The target is a bacterial PAC domain-containing protein.

Target sequence: MKEKLLERFIPLVDFFAAIAGPHCEVVLHDVTNVESSIIAIRNGHISGRKVGGPLTDLGLKFLKEKLYQTQDAMVNYPARTKDGKPLRSSTFFIKDDHGELVGMLCVNVDLSTALQARKFIDDFIMNIDTDKKAQKTNLKDEFLEITNPSLEDLMSSLIEETIKQFNVPPERLSQEEKIEIVQKLNDKGFFLLKGAVTEVAKYLKTSESTIYRYLNNYKRRDEK

Starting nanobody, numbered sequentially rather than by an antibody scheme: EVQLLESGGGEVQPGGSLRLSCAASGSDFSIYPMSWYRQAPGKQREWVSVIGKNGATNYAESVKGRFTISRDNAKNTLYLQMSSLRAEDTAVYYCARPYIPDIVFWDGKYYWGQGTLVTVKP

Here is the predicted structure of the unmutated complex.
């Protein structure tokens, strides 16, 4: 039944890609299979993704936080590819008649050429005595999403980004830090992925049973 | 024309409570998700909370369990009940409405109020 709903959106992937051109990647995700969610894609060369690829880190967060309950779309957020291409990305939430999420239609605009052109103009005309007036936002080097082409890359990216916050090598992590890492990964939707427990156990150099214990026994710090 | 007017800000002791209000103009209030943002001195404006047209809510991690967003569609008013206030909650609080119902723009394309100052004193 929900497969029939998503099938109606497949022509929109082709349609949006046709009008936007080769610099826009358009992706349709089926969220019931987050490990292999991509069921239609155009211009996948931008991220290196293809049919059968996984959901993104942001897509997992959308599912975990149920962001779709308060809105139908998030548009123009900063994203990047695995190899660092900057994207302007947008996600439309496809819901059934009961408000349950069944899919995501994503549009990813490759900004690489536009930014190169802007840099050329800035270097030629505007980069002289006025470049110190450039405003800064915390968002210019921060990306909300990474479009990893494989499940392995998605998992390693999430784990590595989370461990990085602790500024110690994995072998020096305390039990309390390992518990916090597991909880942070859970908040990011990491454990929606099959094989997540095995992968994080390997990174933290512990057993799967220990990871399950951290997930089951750990309560969020909401007691305050 | 959309106009948003915040009120209810003020000075409060740590651990105290305040209730912010945002009066919205226009007959279309009920079809829009509504948000609160805040901006501390010298910092970027940051999202605090959102309430959808159907009453579903979401919160920034830093305020979960302490702040409650609500709306009264009959009065065209958005609320933020703040409790257990901390020094880091000191900021100008802004009411926000998107340009298009149900579409959230990451880059901050909202109608904004002028803001109301909340100060948490030591």
């Amino acid at each position: 039944m929900k497969e029939k709903l998503l099938e109606r959106f497949i022509p929109l992937v082709d349609f949006f890609a046709a009008i936007a051109g080769p610099h826009c990647e358009v992706v349709l995700h089926d969220v019931t299979n987050v490990e292999s969610s991509i069921i239609a894609i155009r211009n996948g060369h931008i991220s290196g993704r293809k049919v059968g690829g996984p959901l993104t880190d942001l897509g997992l967060k959308f599912l975990k936080e149920k962001l779709y309950q308060t809105q139908d779309a998030m548009v123009n957020y900063p994203a990047r590819t695995k190899d660092g291409k900057p994207l302007r990305s947008s996600t439309f939430f496809i819901k059934d008649d009961h408000g349950e999420l069944v899919g995501m239609l994503c549009v990813n605009v490759d900004l690489s050429t536009a930014l190169q052109a802007r840099k050329f103009i800035d270097d030629f005309i505007m980069n002289i005595d006025t470049d110190k007036k450039a405003q800064k936002t915390n968002l210019k080097d921060e990306f909300l999403e990474i479009t990893n082409p494989s499940l392995e890359d998605l998992m390693s990216s999430l784990i590595e980004e989370t461990i990085k916050q602790f500024n110690v090598p994995p072998e020096r992590l305390s039990q309390e830090e390992k518990i916090e890492i597991v909880q942070k990964l859970n908040d990011k939707g990491f454990f929606l992925l099959k094989g997540a427990v095995t992968e994080v156990a390997k990174y933290l150099k512990t057993s799967e049973s220990t990871i399950y214990r951290y997930l089951n026994n750990y309560k969020r710090r909401d007691e305050k | 024309e959309v106009q948003l007017l915040e009120s209810g800000g003020g000075e409060v002791q740590p651990g105290g409570s305040l209730r912010l209000s945002c009066a919205a103009s226009g007959s279309d209030f009920s079809i829009y998700p509504m948000s609160w943002y805040r901006q501390a001195p010298g910092k970027q404006r940051e999202w605090v909370s959102v309430i959808g047209k159907n009453g579903a809510t979401n919160y920034a991690e830093s305020v979960k369990g302490r702040f409650t967003i609500s709306r009264d569609n009959a009065k065209n008013t958005l609320y933020l009940q703040m409790s257990s206030l901390r020094a880091e909650d000191t900021a100008v609080y802004y009411c926000a409405r998107p340009y298009i119902p149900d579409i959230v723009f990451w880059d901050g394309k909202y109608y904004w109020g002028q803001g109301t100052l909340v100060t948490v004193k030591p």

Every structure and binding outcome here comes from computation, not from experiment.

## Step 1: Trp106Pro

Q: In the binder's CDR3, Trp106 makes a backbone hydrogen bond with target Val75 and rests against target Asn76, Tyr77, Pro78 and Leu144. What does Trp106Pro do?

A: Predicted affinity decreases, so the starting design remains the incumbent, the best design so far. The variant cannot be placed reliably on the target. Proline lacks both a backbone NH and a broad ring, so it probably disrupts pairing with the target's strand as well as packing.

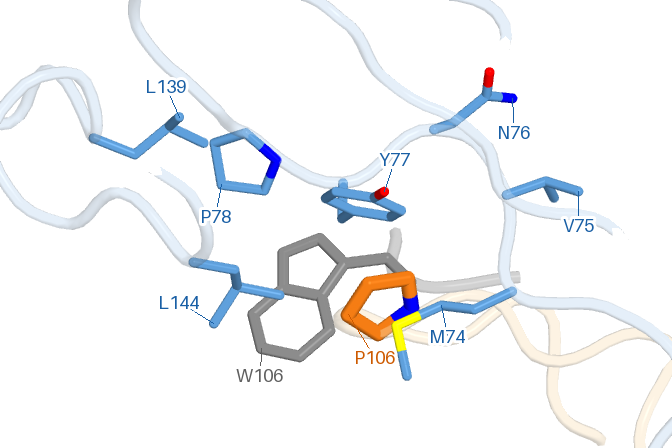
Trp106Pro, with the old side chain gray, the new one orange, and target residues including Val75, Tyr77 and Leu144 blue. Only one of the repeated predictions is pictured each time, with dashes for its possible hydrogen bonds; the description keeps to bonds found in a majority of the models.

## Step 2: Ala56Leu

Q: Binder Ala56, in CDR2, sits against Gln69 in a target helix. How does Ala56Leu fare?

A: The modelled interaction is about as strong as before, and the incumbent stays. Leucine only grazes target Gln69 and Thr70, so its extra carbons seem to find little to cover.

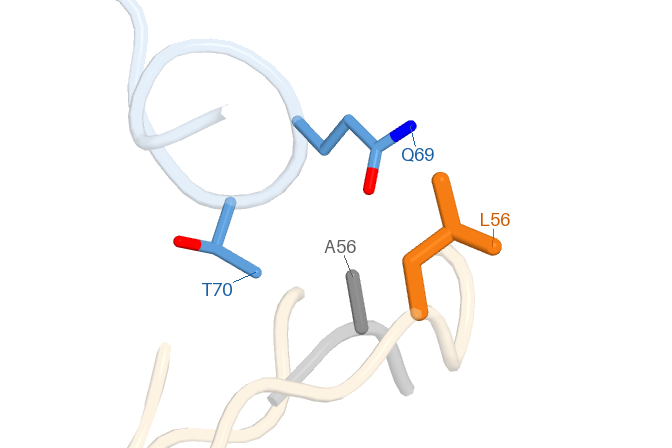
Ala56Leu beside target Gln69 and Thr70.

## Step 3: Tyr99Phe

Q: Tyr99, in CDR3, has no lasting contact with the target. What follows when Tyr99Phe removes its hydroxyl?

A: Predicted affinity is essentially unchanged, and the edit is set aside. Phenylalanine does not engage the target either, which suggests that the hydroxyl has no role at the interface.

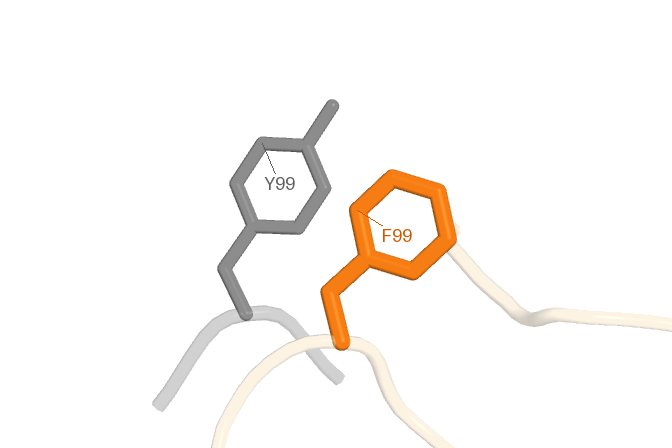
Tyr99Phe, with no target residue near enough to draw.

## Step 4: Gly52Gln

Q: Gly52, in CDR2, just brushes target Thr70. What happens when Gly52Gln adds a long polar side chain?

A: The modelled interaction holds level, so glycine stays. Glutamine lies against Thr70 and the binder shifts. Binder Ile103 and Val104 gain contacts with target Ala73 and Met74, respectively, and binder Asp107 gains a hydrogen bond to target Asn76. Meanwhile, binder Val50 and Ala56 leave target Thr70 and Gln69, and binder Asp102 loses its backbone bond to target Ala73. The gains and losses appear to cancel.

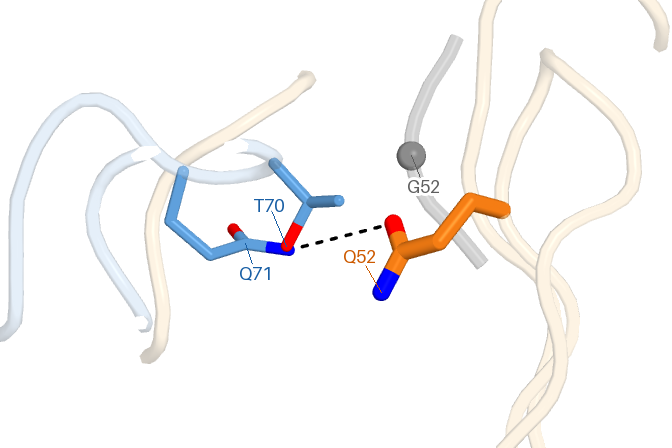
Gly52Gln near target Thr70 and Gln71.

## Step 5: Val104Asn

Q: Val104, in CDR3, touches target Gln71 and pairs its backbone with target Ala73 and Val75. What is the effect of Val104Asn?

A: Predicted affinity increases, and this variant becomes the incumbent. Asparagine keeps those contacts, adds a hydrogen bond to Gln71 and meets target Met74. Binder Asp107 also settles against target Asn76 with a hydrogen bond. An amide probably suits the polar Gln71 better than valine, whose side chain cannot hydrogen-bond.

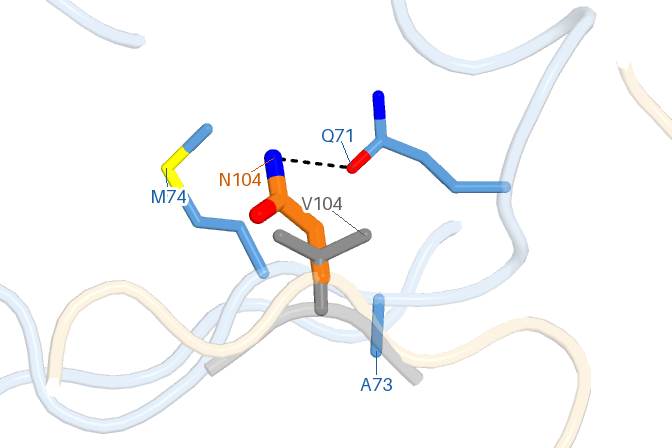
Val104Asn among target Gln71, Ala73 and Met74.

## Step 6: Asp107Thr

Q: Asp107, in CDR3, now touches and hydrogen-bonds to target Asn76. How does Asp107Thr compare?

A: There is no appreciable change in predicted affinity, and aspartate is retained. Threonine loses the hydrogen bond and only skims Asn76. That bond seems to be worth little, perhaps because water can take its place.

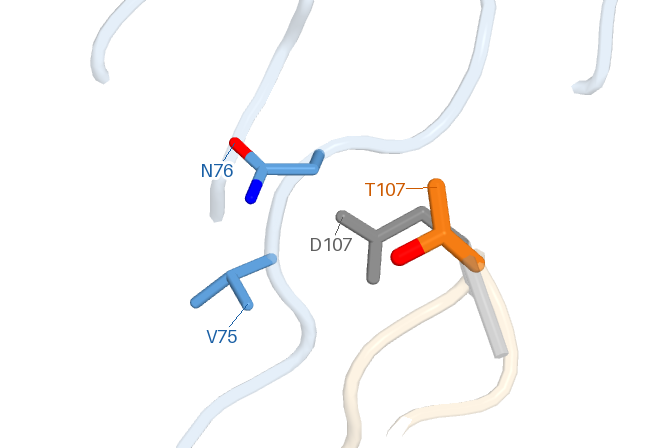
Asp107Thr next to target Val75 and Asn76.

## Step 7: Asn54His

Q: Asn54 lies in CDR2 without a consistent partner on the target. What comes of Asn54His?

A: The modelled interaction stays much the same, and the incumbent stands. Histidine finds no regular partner either, so this position appears to lie outside the contact surface.

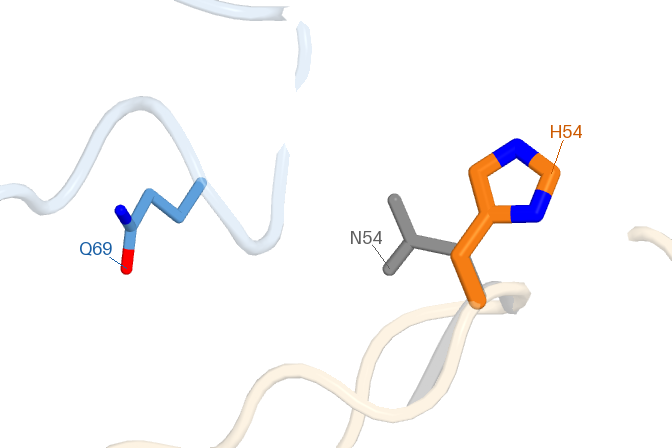
Asn54His with target Gln69.

## Step 8: Asp102Gly

Q: Asp102, in CDR3, forms backbone hydrogen bonds with target Asp72 and Ala73, while its side chain lies against the likewise negative Asp72. What does Asp102Gly do?

A: The modelled interaction gets stronger, and Gly102 joins Asn104 in the incumbent. Both backbone bonds survive, while the side-chain contact with Asp72 disappears. Relief of charge repulsion is a likely contributor, and glycine's small size and backbone freedom may also ease the pairing.

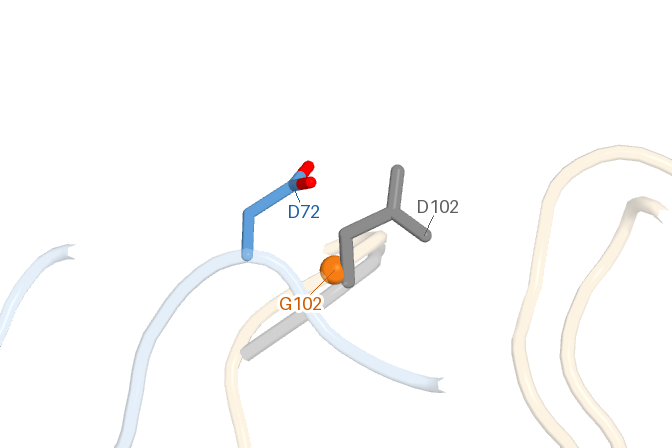
Asp102Gly opposite target Asp72.

## Step 9: Ile103Phe

Q: Ile103, in CDR3, leans on target Val75. What happens with the aromatic replacement Ile103Phe?

A: Predicted affinity holds steady, and isoleucine stays. Phenylalanine reaches target Ala73 as well as Val75, but either hydrophobic side chain seems to cover this patch adequately.

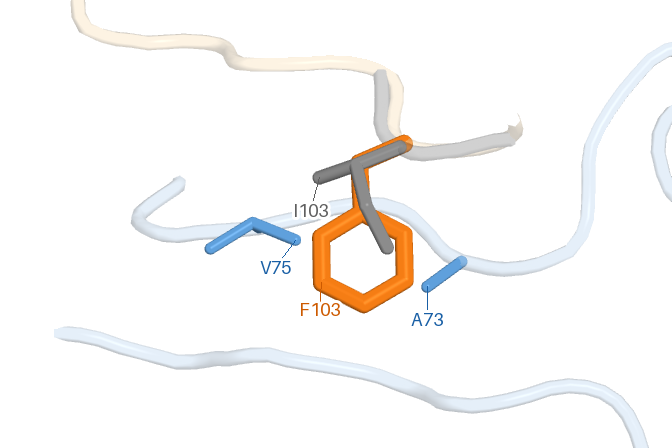
Ile103Phe alongside target Ala73 and Val75.

## Step 10: Asn58Trp

Q: In the incumbent, Asn58 of CDR2 hydrogen-bonds to the backbone of target Glu65. How does Asn58Trp turn out?

A: The modelled interaction gets weaker, so the edit is dropped. Tryptophan makes its own hydrogen bond to Glu65 and touches target Glu65, Leu67 and Met74. These added contacts do not explain the decline. Possibly the bulky ring fits awkwardly where a small amide meets the helix backbone neatly.

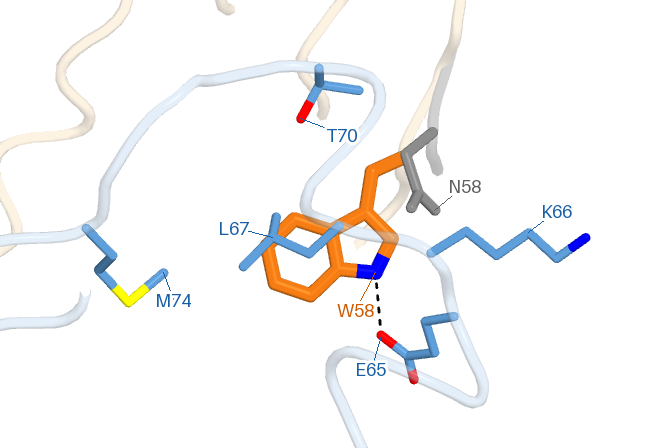
Asn58Trp with target residues including Glu65, Leu67 and Met74.

## Step 11: Trp106Met

Q: Binder Trp106 still spans target Asn76, Tyr77, Pro78 and Leu144, with its backbone bonded to target Val75. What does Trp106Met change?

A: Predicted affinity is about the same, and the incumbent keeps tryptophan. Methionine preserves the backbone bond and lies along target Met74, Val75 and Tyr77. Elsewhere, binder Asn58 meets target Leu67, and binder Glu61 comes near the like charge of target Asp187. A long, flexible side chain can apparently replace the ring by packing differently.

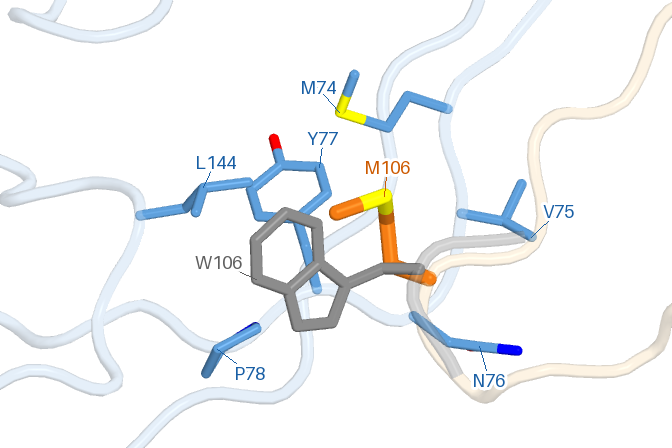
Trp106Met beside target Met74 through Pro78 and Leu144.

## Step 12: Gly102Ser

Q: Binder Gly102 holds target Asp72 and Ala73 through backbone hydrogen bonds alone. What is the result of Gly102Ser?

A: Predicted affinity decreases, leaving glycine in place. Serine keeps both bonds but puts a side chain against Asp72 again, and binder Asp107 loses hold of target Asn76. Since serine is uncharged, repulsion is unlikely to be the whole story at this position. The loop may need the room or the backbone angles that glycine allows.

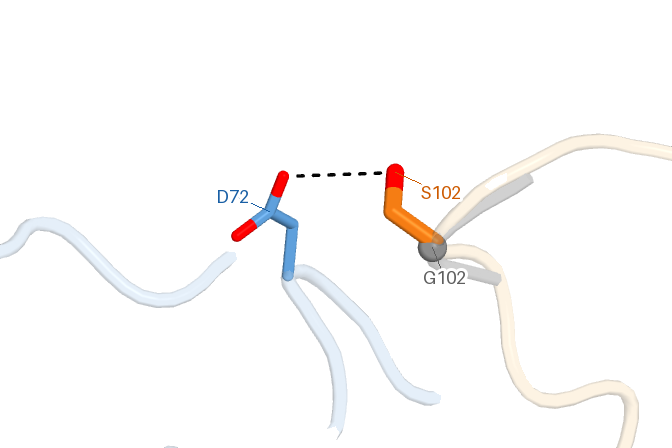
Gly102Ser facing target Asp72.

## Step 13: Trp106Leu

Q: Binder Trp106 pairs with the backbone of target Val75 and covers target Asn76, Tyr77, Pro78 and Leu144. Where does Trp106Leu lead?

A: It leads to a weaker modelled interaction, and tryptophan stays. Leucine retains the backbone bond and touches target Met74 and Tyr77. Methionine also gives up Asn76, Pro78 and Leu144, without a penalty, so shape is the likelier cause. Shorter, branched leucine may follow the strand less well, and it lacks methionine's packing against Val75.

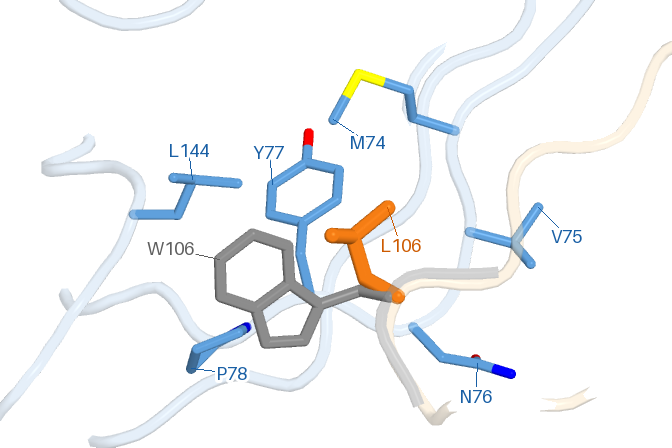
Trp106Leu with target residues including Met74, Val75 and Tyr77.

## Step 14: Phe105Thr

Q: Phe105, in CDR3, rests on target Val75. How does the design respond to Phe105Thr?

A: Its predicted affinity decreases, and the incumbent is unchanged. Threonine still touches Val75, but binder Asp107 loses its hydrogen bond and packing with target Asn76. Losing that bond makes little difference in step 6, so the cost more plausibly lies in trading a large hydrophobic ring for a small polar group that supports the loop less well.

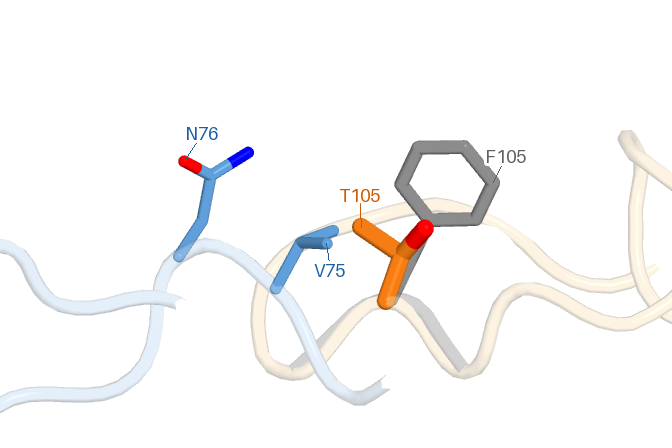
Phe105Thr near target Val75 and Asn76.

## Step 15: Gly52Tyr

Q: Binder Gly52 makes only glancing contact with target Thr70. What does Gly52Tyr bring?

A: The modelled interaction gets much weaker, and glycine is kept. Tyrosine presses on Thr70, while binder Val50 and Ala56 part from target Thr70 and Gln69, and binder Asn58 loses its bond to target Glu65. Glutamine, tried on an earlier incumbent, also displaces Val50 and Ala56 but gains contacts elsewhere. The rigid ring probably pushes CDR2 away with no such compensation.

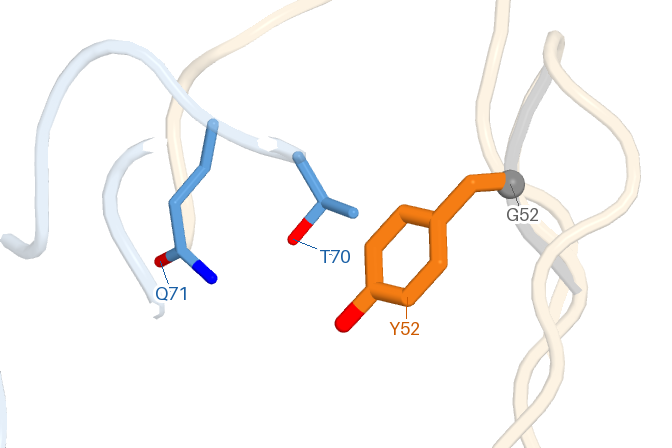
Gly52Tyr by target Thr70 and Gln71, with the old binder laid onto the new pose.

## Step 16: Pro33Leu

Q: Pro33, in CDR1, scarcely reaches target Thr70. What happens with Pro33Leu?

A: Predicted affinity increases, making this variant the incumbent. Leucine lies against target Gln71, and binder Asn58 gains contact with target Leu67. The longer side chain likely fills space beside Gln71 that proline leaves open.

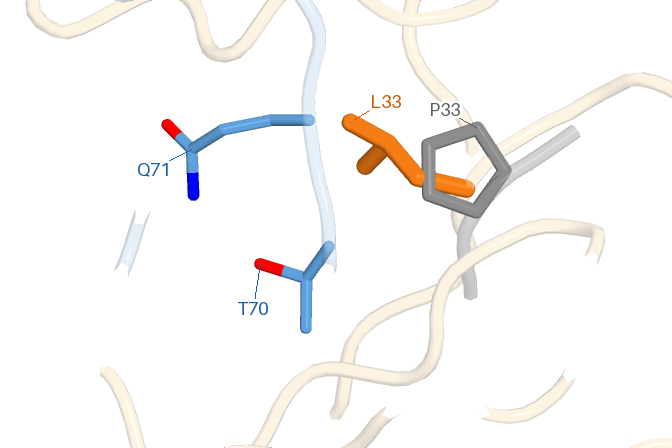
Pro33Leu next to target Thr70 and Gln71.

## The resulting design

The best design overall carries Pro33Leu + Asp102Gly + Val104Asn. Its predicted affinity is far higher than that of the starting design, and its interface is modelled with confidence.

Final sequence: EVQLLESGGGEVQPGGSLRLSCAASGSDFSIYLMSWYRQAPGKQREWVSVIGKNGATNYAESVKGRFTISRDNAKNTLYLQMSSLRAEDTAVYYCARPYIPGINFWDGKYYWGQGTLVTVKP

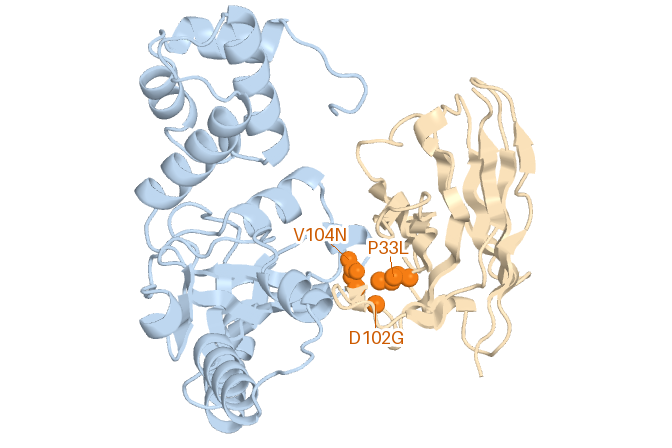
The whole final complex, with the target pale blue, the binder pale orange and the side chains that differ from the start as orange spheres.

## What this target wants

The predictions favor a CDR3 that runs along the target's strand, with binder positions 102, 104 and 106 making backbone hydrogen bonds to target Asp72, Ala73 and Val75. Among the residues tried, glycine does best at 102, and asparagine at 104 gives target Gln71 a polar partner. Hydrophobic side chains complete this stretch: isoleucine or phenylalanine at 103, phenylalanine at 105, and tryptophan or methionine at 106.

Beside the strand, the models favor leucine at binder position 33 against target Gln71, and a compact CDR2 in which Val50, Ala56 and Asn58 meet target Thr70, Gln69 and Glu65, respectively. The edits tried at binder positions 54, 56, 99 and 107 leave predicted affinity about where it is.

The predictions argue against aspartate or serine at binder position 102, threonine at 105, proline or leucine at 106, and bulky aromatic rings at 58 and especially 52.